The target is a PepSY domain-containing protein.

Target sequence: MGAMKTSIKVLSCTFALLLALWPAARADDDWRSLHDDVRAGRLVSLGSVLDWLEQHYVGNVIEVELDRDDGKVYYEIEMVGPQGQVVEFEFDAATGELVGIEGVNINGMKR

Starting minibinder sequence: MLSKIEQAKKIFEQAIQLLEEEPENSYEEVKELIIEFAKIILNEEDAKTLISLINKVSEKSPEFIFFVMLQYLERKAKDEKFEEFKEFWDIIQ

Structure prediction before any mutation:
Amino acid sequence: MGAMKTSIKVLSCTFALLLALWPAARADDDWRSLHDDVRAGRLVSLGSVLDWLEQHYVGNVIEVELDRDDGKVYYEIEMVGPQGQVVEFEFDAATGELVGIEGVNINGMKR
Amino acid sequence: MLSKIEQAKKIFEQAIQLLEEEPENSYEEVKELIIEFAKIILNEEDAKTLISLINKVSEKSPEFIFFVMLQYLERKAKDEKFEEFKEFWDIIQ
């Protein structure tokens, strides 16, 4: 029984080590901080933004970017529309609000 | 030999280890691990979708592409299409 416990604890330490690194390794752009922000509701999920775009516009996503400006986080999504439009959408990542659209013939890809 | 869940878990842990050891210089390695992971745990359609999304991330940040993968996986866990994926997702919560 004792030797068995030792082996099991070594395997469990790998998982516990990952949990222990969470608060100490936190940085603004690291995956743990971003993941925590979404789970806590401080950021909307990227998936919700992409779902919204698919529901309101016809086209294909060609670029996804996260941008930080003046302490705010933005999701920047580029789409190509059925007529070859390249349109960039900017979402406030904290609220999910569409705050910018840049391109030509944007109305031509609205659903 | 190893089940899909065990293979996927090993790849996931390898990616996390790379992110811990080389957070700024592991983009290509983490990306390849994400692609390998997707092919094991997701069906063909969903794997192609995730891989396509990862390839569309312009920022060459291993942290961000791993975050994008997690966001996709969380959406798929809610979709309840894959019993093996849901089991994996429950393990890593």
């Amino acid at each position: 029984m004792g030797a068995m416990k030792t082996s099991i604890k070594v395997l469990s330490c790998t998982f516990a080590l990952l949990l222990a690194l969470w608060p100490a390794a936190r940085a603004d752009d690291d995956w743990r901080s971003l993941h925590d922000d979404v789970r806590a509701g401080r950021l909307v999920s990227l998936g919700s933004v992409l779902d919204w775009l698919e529901q309101h516009y016809v086209g294909n996503v060609i670029e996804v970017e996260l941008d930080r400006d003046d302490g705010k986080v933005y999701y920047e999504i580029e789409m190509v529309g059925p007529q070859g439009q390249v349109v960039e959408f900017e979402f406030d990542a904290a609220t999910g609000e569409l705050v910018g659209i840049e391109g030509v013939n944007i109305n031509g890809m609205k659903r | 030999m190893l089940s899909k869940i065990e293979q996927a878990k090993k790849i996931f842990e390898q990616a996390i280890q790379l992110l811990e050891e080389e957070p700024e210089n592991s983009y290509e390695e983490v990306k390849e691990l994400i692609i390998e992971f997707a092919k094991i745990i997701l069906n063909e359609e969903d794997a192609k979708t995730l891989i396509s999304l990862i390839n569309k991330v312009s920022e060459k940040s291993p942290e961000f592409i791993f975050f994008v993968m997690l966001q996709y996986l969380e959406r798929k866990a809610k979709d309840e299409k894959f019993e093996e994926f849901k089991e994996f997702w429950d393990i890593i919560q």

All structures and outcomes here are computed predictions, with no laboratory measurements behind them.

## Variant 1: Glu20Tyr and Lys56Arg

Q: Binder Glu20 grazes target Arg32, while binder Lys56 rests against target Val61 and Ile62 and hydrogen-bonds to the backbone of Val61 and Val64. What do Glu20Tyr and Lys56Arg do together?

A: The pair is computed to be strongly unfavorable, so the starting design remains the incumbent, the best so far. No reliable binding arrangement emerges, and neither substitution can be blamed individually.

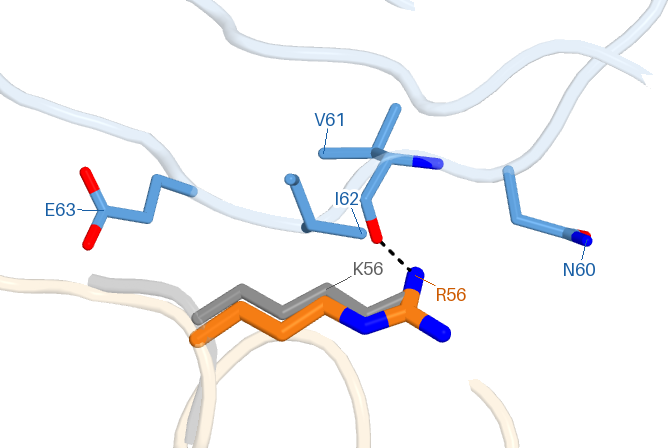
Lys56Arg near target Val61 and Ile62, with the old side chain gray, the new one orange and target residues blue. The close-ups each come from a single predicted structure, whose polar contacts are dashed; the text goes by what most predictions agree on, which may be fewer bonds.

## Variant 2: Leu19Ile, Glu59Met and Gln71Val

Q: Binder Leu19 touches target Trp31, Glu59 sits near the similarly charged target Asp29, and Gln71 meets target Val38. How does the design fare with Leu19Ile, Glu59Met and Gln71Val?

A: This combination is computed to be highly unfavorable, and the incumbent stays. The binder cannot be placed with confidence, so any benefit from easing the repulsion with target Asp29 is hidden.

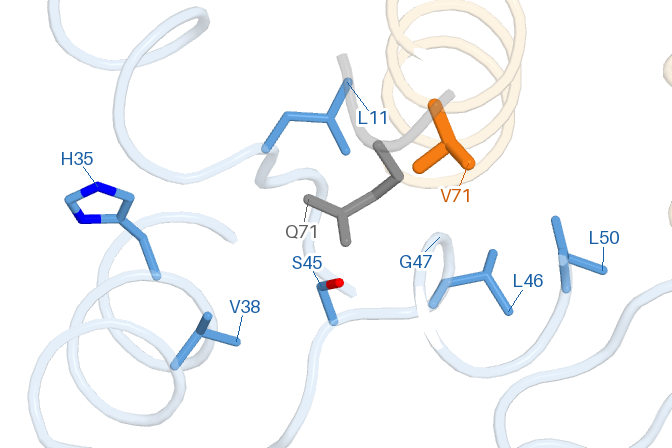
Gln71Val beside target His35, Val38 and Leu46.

## Variant 3: Lys56Trp and Arg75His

Q: Binder Lys56, in helix 3, lies against a target strand. Arg75, in helix 4, touches target Gly47 and forms a salt bridge with Asp51. What follows from Lys56Trp with Arg75His?

A: The result is computed to be very unfavorable, and both are dropped. There is no trustworthy complex to inspect. Histidine, shorter and usually neutral, would probably lose the salt bridge, though the bulky tryptophan could also be responsible.

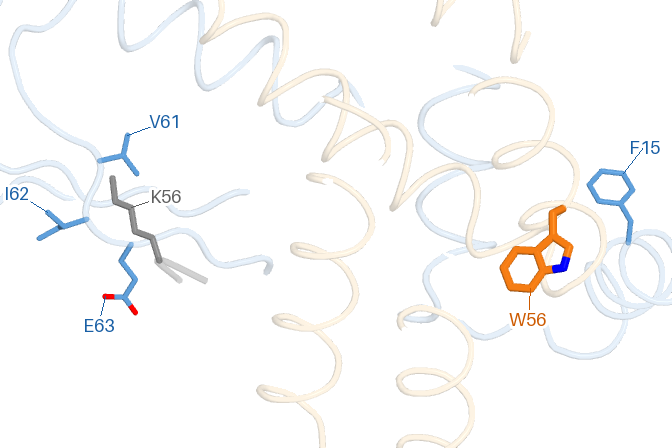
Lys56Trp near target Val61 and Ile62, with the variant laid onto the incumbent's pose.

## Variant 4: Glu20Ile

Q: Binder Glu20, in helix 1, makes only glancing contact with target Arg32. What happens with Glu20Ile alone?

A: It is computed to be strongly unfavorable, leaving the incumbent in place and the variant's docking uncertain. Such a faint contact hardly explains so large an effect, but an acidic group may suit the neighborhood of the target's arginine much better than a hydrophobic one.

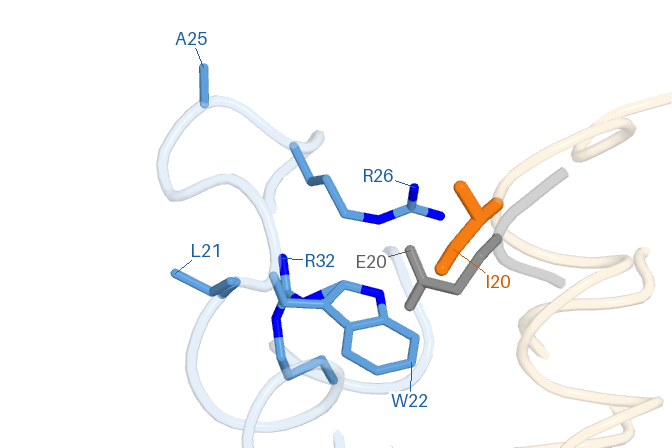
Glu20Ile with target Trp22, Arg26 and Arg32.

## Variant 5: Ile16Glu

Q: Also in helix 1, binder Ile16 leans on target Trp31. How does Ile16Glu, which introduces a negative charge, compare?

A: The substitution is computed to be roughly neutral and is not kept. Glu16 still touches target Trp31 and adds a salt bridge to Arg32. That attraction may be offset by the cost of putting a charged group against the aromatic ring.

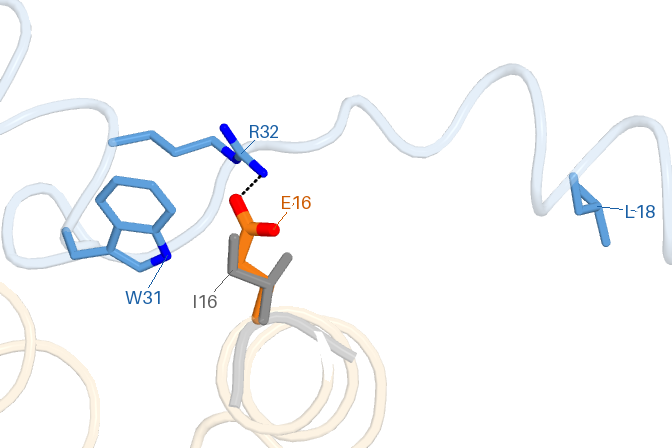
Ile16Glu beside target Trp31 and Arg32.

## Variant 6: Glu63Lys

Q: The binder's Glu63, in helix 4, sits against target Asp30 and hydrogen-bonds to the backbone of Trp31. What does reversing its charge with Glu63Lys do?

A: The reversal is computed to be highly unfavorable, and the incumbent holds. No dependable pose is found. Although lysine looks like a natural partner for the target's aspartates, its side chain cannot accept a hydrogen bond from a backbone NH, which may matter more here.

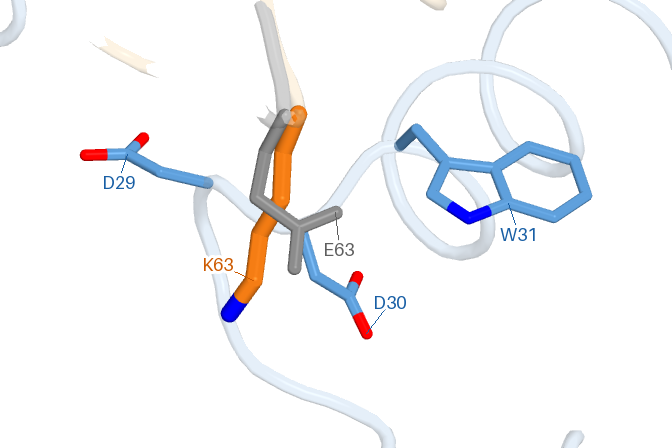
Glu63Lys near target Asp29, Asp30 and Trp31, with the variant superimposed on the incumbent's pose.

## Variant 7: Glu20Asp

Q: Glu20Asp keeps the charge of the binder residue that brushes target Arg32 but shortens it by one carbon. Does the length matter?

A: The change is computed to be favorable, and this variant becomes the incumbent. Asp20 forms a salt bridge with target Arg32. The shorter, less flexible side chain probably holds its carboxylate in a better position, an interaction unavailable to the isoleucine and tyrosine tried earlier.

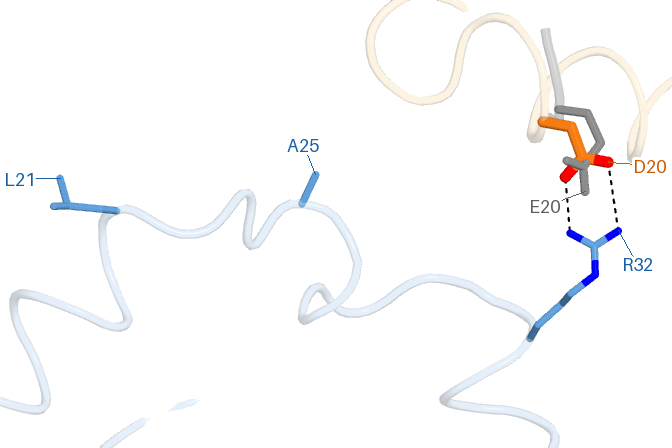
Glu20Asp with target Leu21, Ala25 and Arg32.

## Variant 8: Val57Phe and Glu63Val

Q: Binder loop residue Val57 scarcely reaches target Val64, and binder Glu63 still engages target Asp30 and the Trp31 backbone. What comes of Val57Phe plus Glu63Val?

A: Together they are computed to be unfavorable, so neither is retained. The complex is too uncertain to read. Valine at 63 cannot make a side-chain hydrogen bond, a plausible cost, but the larger residue at 57 may contribute too.

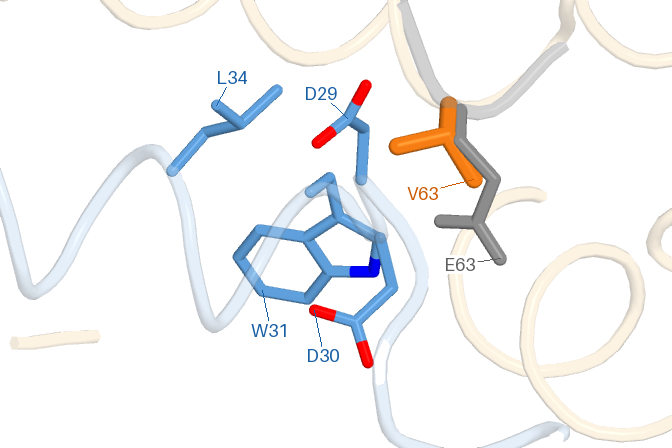
Glu63Val near target Asp30 and Trp31, with the variant placed on the incumbent's pose.

## Variant 9: Leu19Met and Ser58Asp

Q: Binder Leu19 contacts target Trp31. Ser58, in a binder loop, hydrogen-bonds to target Glu63 and Glu65 and pairs backbone to backbone with target Val64. How do Leu19Met and Ser58Asp fare?

A: This variant is computed to be unfavorable and is set aside. Met19 preserves the tryptophan contact and Asp58 the backbone pairing, but serine's hydrogen bonds give way to a negative charge beside the target's glutamates. Repulsion is the likely cost, although the substitutions are not tested separately.

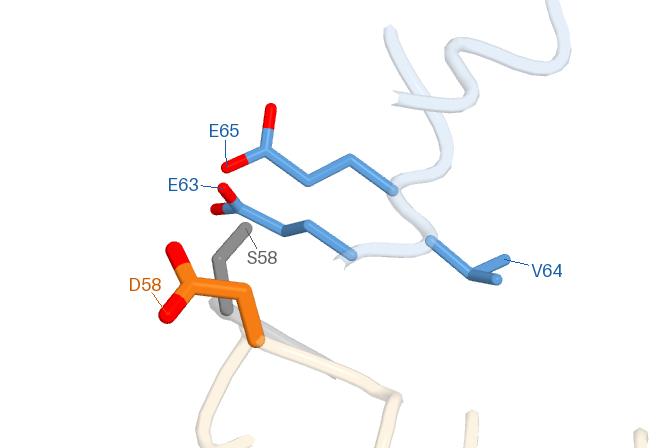
Ser58Asp alongside target Glu63, Val64 and Glu65.

## Variant 10: Glu74Arg

Q: Binder Glu74, in helix 4, has no consistent contact with the target. What does Glu74Arg change?

A: Its effect is computed to be about neutral, and the incumbent stands. Arg74 reaches target His35, and binder Gln71 gains a hydrogen bond to the same histidine. These additions may be too weak to repay the cost of ordering a long, flexible side chain.

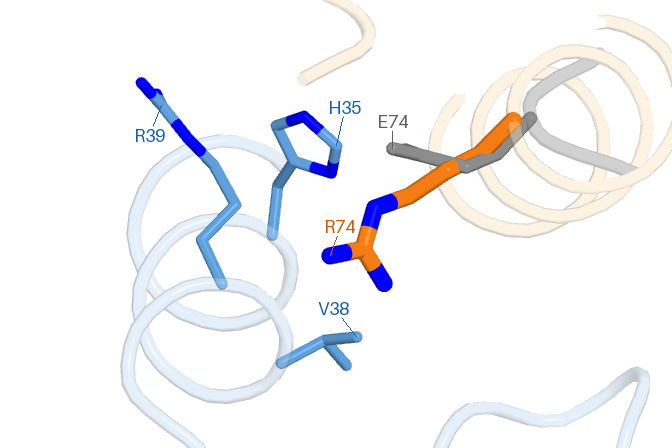
Glu74Arg near target His35, Val38 and Arg39.

## Variant 11: Leu19Val and Lys56Asn

Q: Leu19Val shortens a binder side chain touching target Trp31, and Lys56Asn shortens one lying across target Val61 and Ile62. What is their joint effect?

A: They are computed to be strongly unfavorable and are discarded. Without a credible pose, the cause is uncertain. Valine may fall short of the tryptophan, or polar asparagine may be a poor replacement for the hydrocarbon stem of lysine.

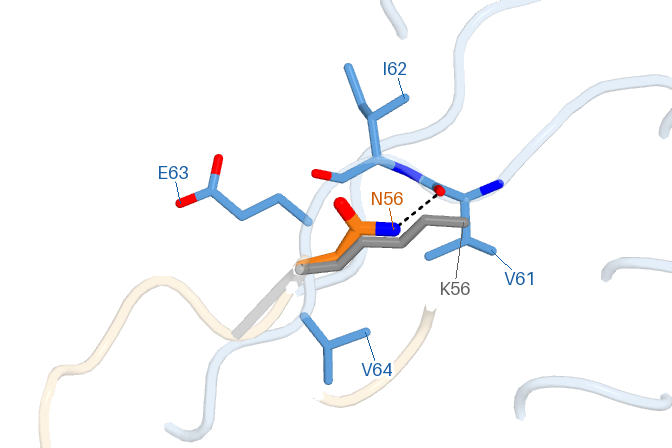
Lys56Asn beside target Val61, Ile62 and Val64.

## Variant 12: Phe66Ser, Gln71Asn and Gln93Leu

Q: In the incumbent, Phe66 touches target Trp31, Gln71 nestles against target Val38, Ser45 and Leu46, and Gln93 hydrogen-bonds to target Arg39. What about Phe66Ser, Gln71Asn and Gln93Leu?

A: The trio is computed to be very unfavorable, and the incumbent is unchanged. The binder has no convincing placement. Lost hydrophobic surface at 66, shorter reach at 71 and a missing polar group at 93 are all possible causes.

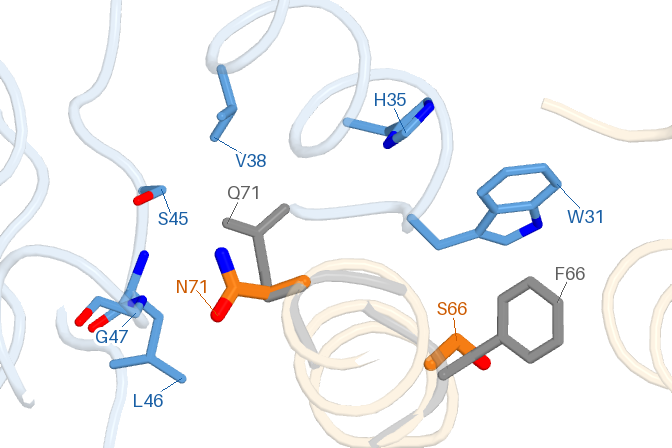
Gln71Asn and Phe66Ser near target Trp31, Val38 and Leu46, with the variant laid onto the incumbent's pose.

## Variant 13: Phe66Val

Q: The ring of binder Phe66, in helix 4, rests on target Trp31. How does Phe66Val, smaller but still hydrophobic, compare?

A: It is computed to be essentially neutral and is not adopted. Val66 keeps the tryptophan contact, and binder Phe12, Val57 and Ser58 gain contacts with target Trp31, Val64 and Glu65, respectively. Meanwhile, hydrogen bonds to the backbone of target Val61 and Trp31 disappear, and binder Val68 leaves target Leu46. The gains and losses appear to cancel.

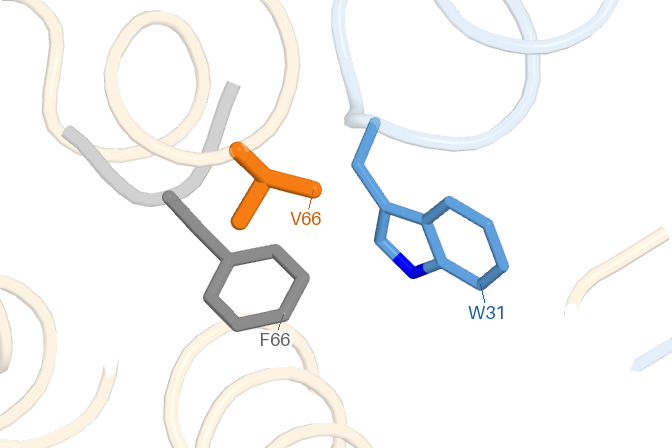
Phe66Val next to target Trp31.

## Variant 14: Ser58Asn, Phe64Ile and Gln71Tyr

Q: Binder Ser58 and Phe64 together cover the target strand from Glu63 to Leu66, while binder Gln71 meets target Val38, Ser45 and Leu46. Where do Ser58Asn, Phe64Ile and Gln71Tyr lead?

A: The outcome is computed to be highly unfavorable, so the incumbent continues. No binding mode is well supported. Reshaping several closely fitted side chains may spoil the match between the surfaces, but their effects cannot be separated.

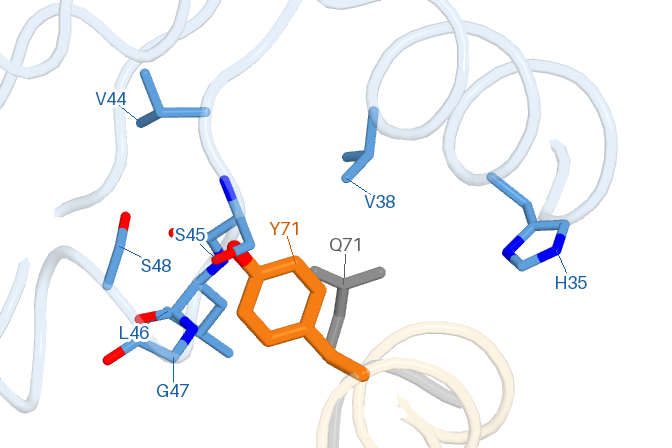
Gln71Tyr near target Val38, Ser45 and Leu46, with the variant overlaid on the incumbent's pose.

## Variant 15: Glu13Gln and Lys56Val

Q: Binder Glu13, in helix 1, has no lasting target contact. Binder Lys56 still lies on target Val61 and Ile62, bonding to the backbone of Val61 and Val64. What do Glu13Gln and Lys56Val bring?

A: The pair is computed to be favorable, and both enter the incumbent. Gln13 still lacks a steady partner. Val56 gives up the hydrogen bond to target Val61 but keeps the hydrophobic contacts and the backbone pairing with Val64. Elsewhere, binder Glu74 gains a hydrogen bond to target His35, Ile92 reaches target Trp31, and Phe64 loses touch with target Glu65.

Compact, nonpolar valine may suit this strand better than arginine, tryptophan or asparagine, though none is tested alone.

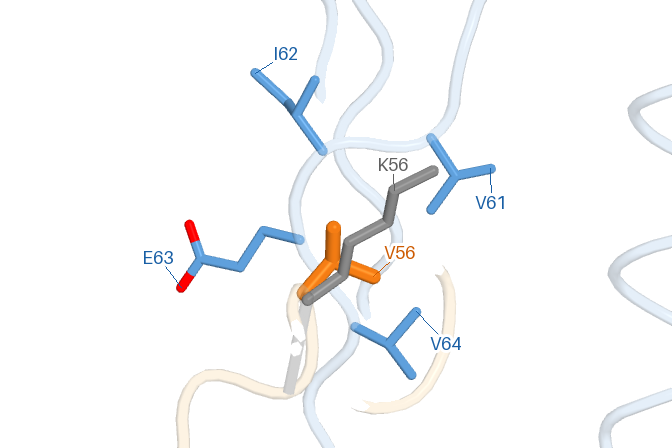
Lys56Val against target Val61, Ile62 and Val64.

## Variant 16: Ser58Ala and Glu63Arg

Q: Binder Ser58 hydrogen-bonds to target Glu63, while the binder's own Glu63 touches target Asp30 and bonds to the Trp31 backbone. How do Ser58Ala and Glu63Arg turn out?

A: This design is computed to be strongly unfavorable and is not carried forward. Ala58 retains its packing and backbone pairing, and Arg63 lies against target Asp30 and Trp31, but both side-chain hydrogen bonds are gone, which probably explains much of the decline. Binder Leu70 also gains contact with target His35, and Asp20 comes near the similarly charged target Asp29.

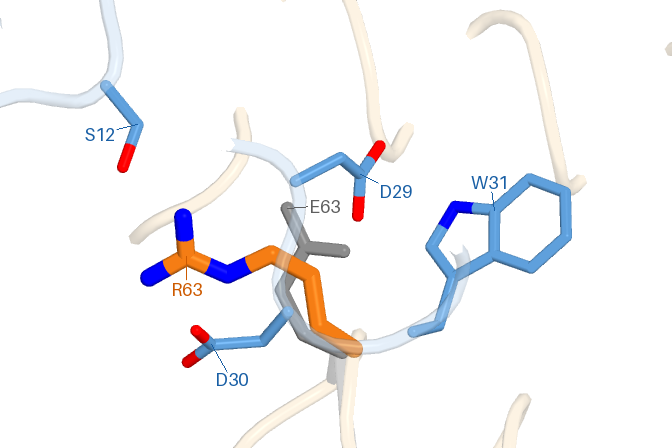
Glu63Arg near target Asp29, Asp30 and Trp31, with the old binder laid onto the new pose.

## Variant 17: Glu63Asn, Ile65Leu and Ile92Val

Q: Binder Glu63 engages target Asp30 and the Trp31 backbone, Ile65 has no stable target contact, and Ile92, in helix 5, touches target Trp31 and His35. What results from Glu63Asn, Ile65Leu and Ile92Val?

A: The set is computed to be favorable and becomes the incumbent. Asn63 preserves both interactions, Leu65 remains without a steady contact, and Val92 keeps only target His35. Binder Ser58 and Lys60 gain contact with target Glu65, though Ser58 loses its hydrogen bond to target Glu63. Binder Leu19 and Leu53 part from target Trp31 and Leu50, respectively, and Asp20 nears the negative charge of target Asp30.

Asparagine may help by accepting the backbone hydrogen bond without bringing charge to an acidic loop, but the credit belongs to the three substitutions jointly.

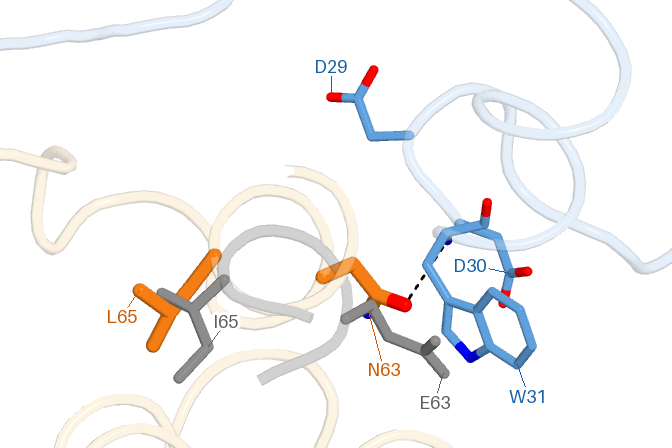
Glu63Asn and Ile65Leu with target Asp29, Asp30 and Trp31.

## The overall best design

Variant 17 is computed to be far more favorable than the starting design, with a confidently predicted interface. It carries Glu13Gln, Glu20Asp, Lys56Val, Glu63Asn, Ile65Leu and Ile92Val.

Final sequence: MLSKIEQAKKIFQQAIQLLDEEPENSYEEVKELIIEFAKIILNEEDAKTLISLINVVSEKSPNFLFFVMLQYLERKAKDEKFEEFKEFWDIVQ

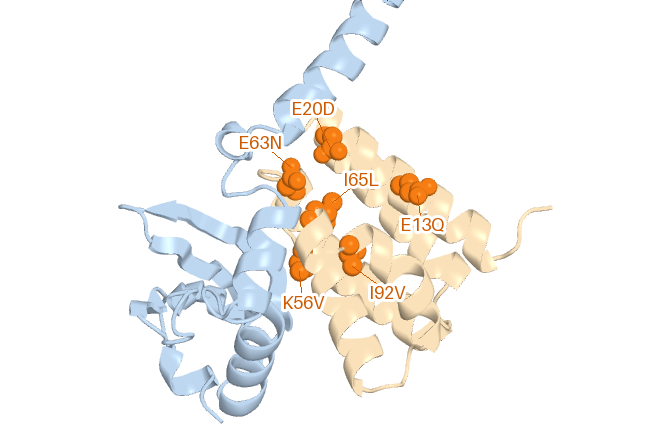
The whole final complex, with the target pale blue, the binder pale orange and side chains that differ from the start as orange spheres.

## What this target wants from a binder

The predictions favor a hydrophobic face on binder helix 4. Phe66, Phe67 and Leu70, joined by Ile16 from helix 1, gather around target Trp31, while Phe64 covers the target strand at Val64 to Leu66 and Val68 meets target Leu46. Valine is tolerated at binder position 66.

Along that strand, the models favor backbone pairing from binder positions 56 and 58 to target Val64, with a compact hydrophobic residue at 56 and a small, uncharged hydrogen-bonding one at 58. These preferences are inferred from combined substitutions.

Among polar contacts, the clearest predicted gain is aspartate at binder position 20, facing target Arg32. Binder position 63 appears to need a hydrogen-bond acceptor, such as asparagine or glutamate, for the target's Trp31 backbone. The final model also has salt bridges from binder Lys60 and Arg75 to target Glu65 and Asp51, respectively.

The predictions argue against isoleucine at binder position 20 and lysine at 63. More tentatively, they disfavor arginine or valine at 63, an acid at 58, and replacing Leu19 or Gln71, all tried only alongside other changes.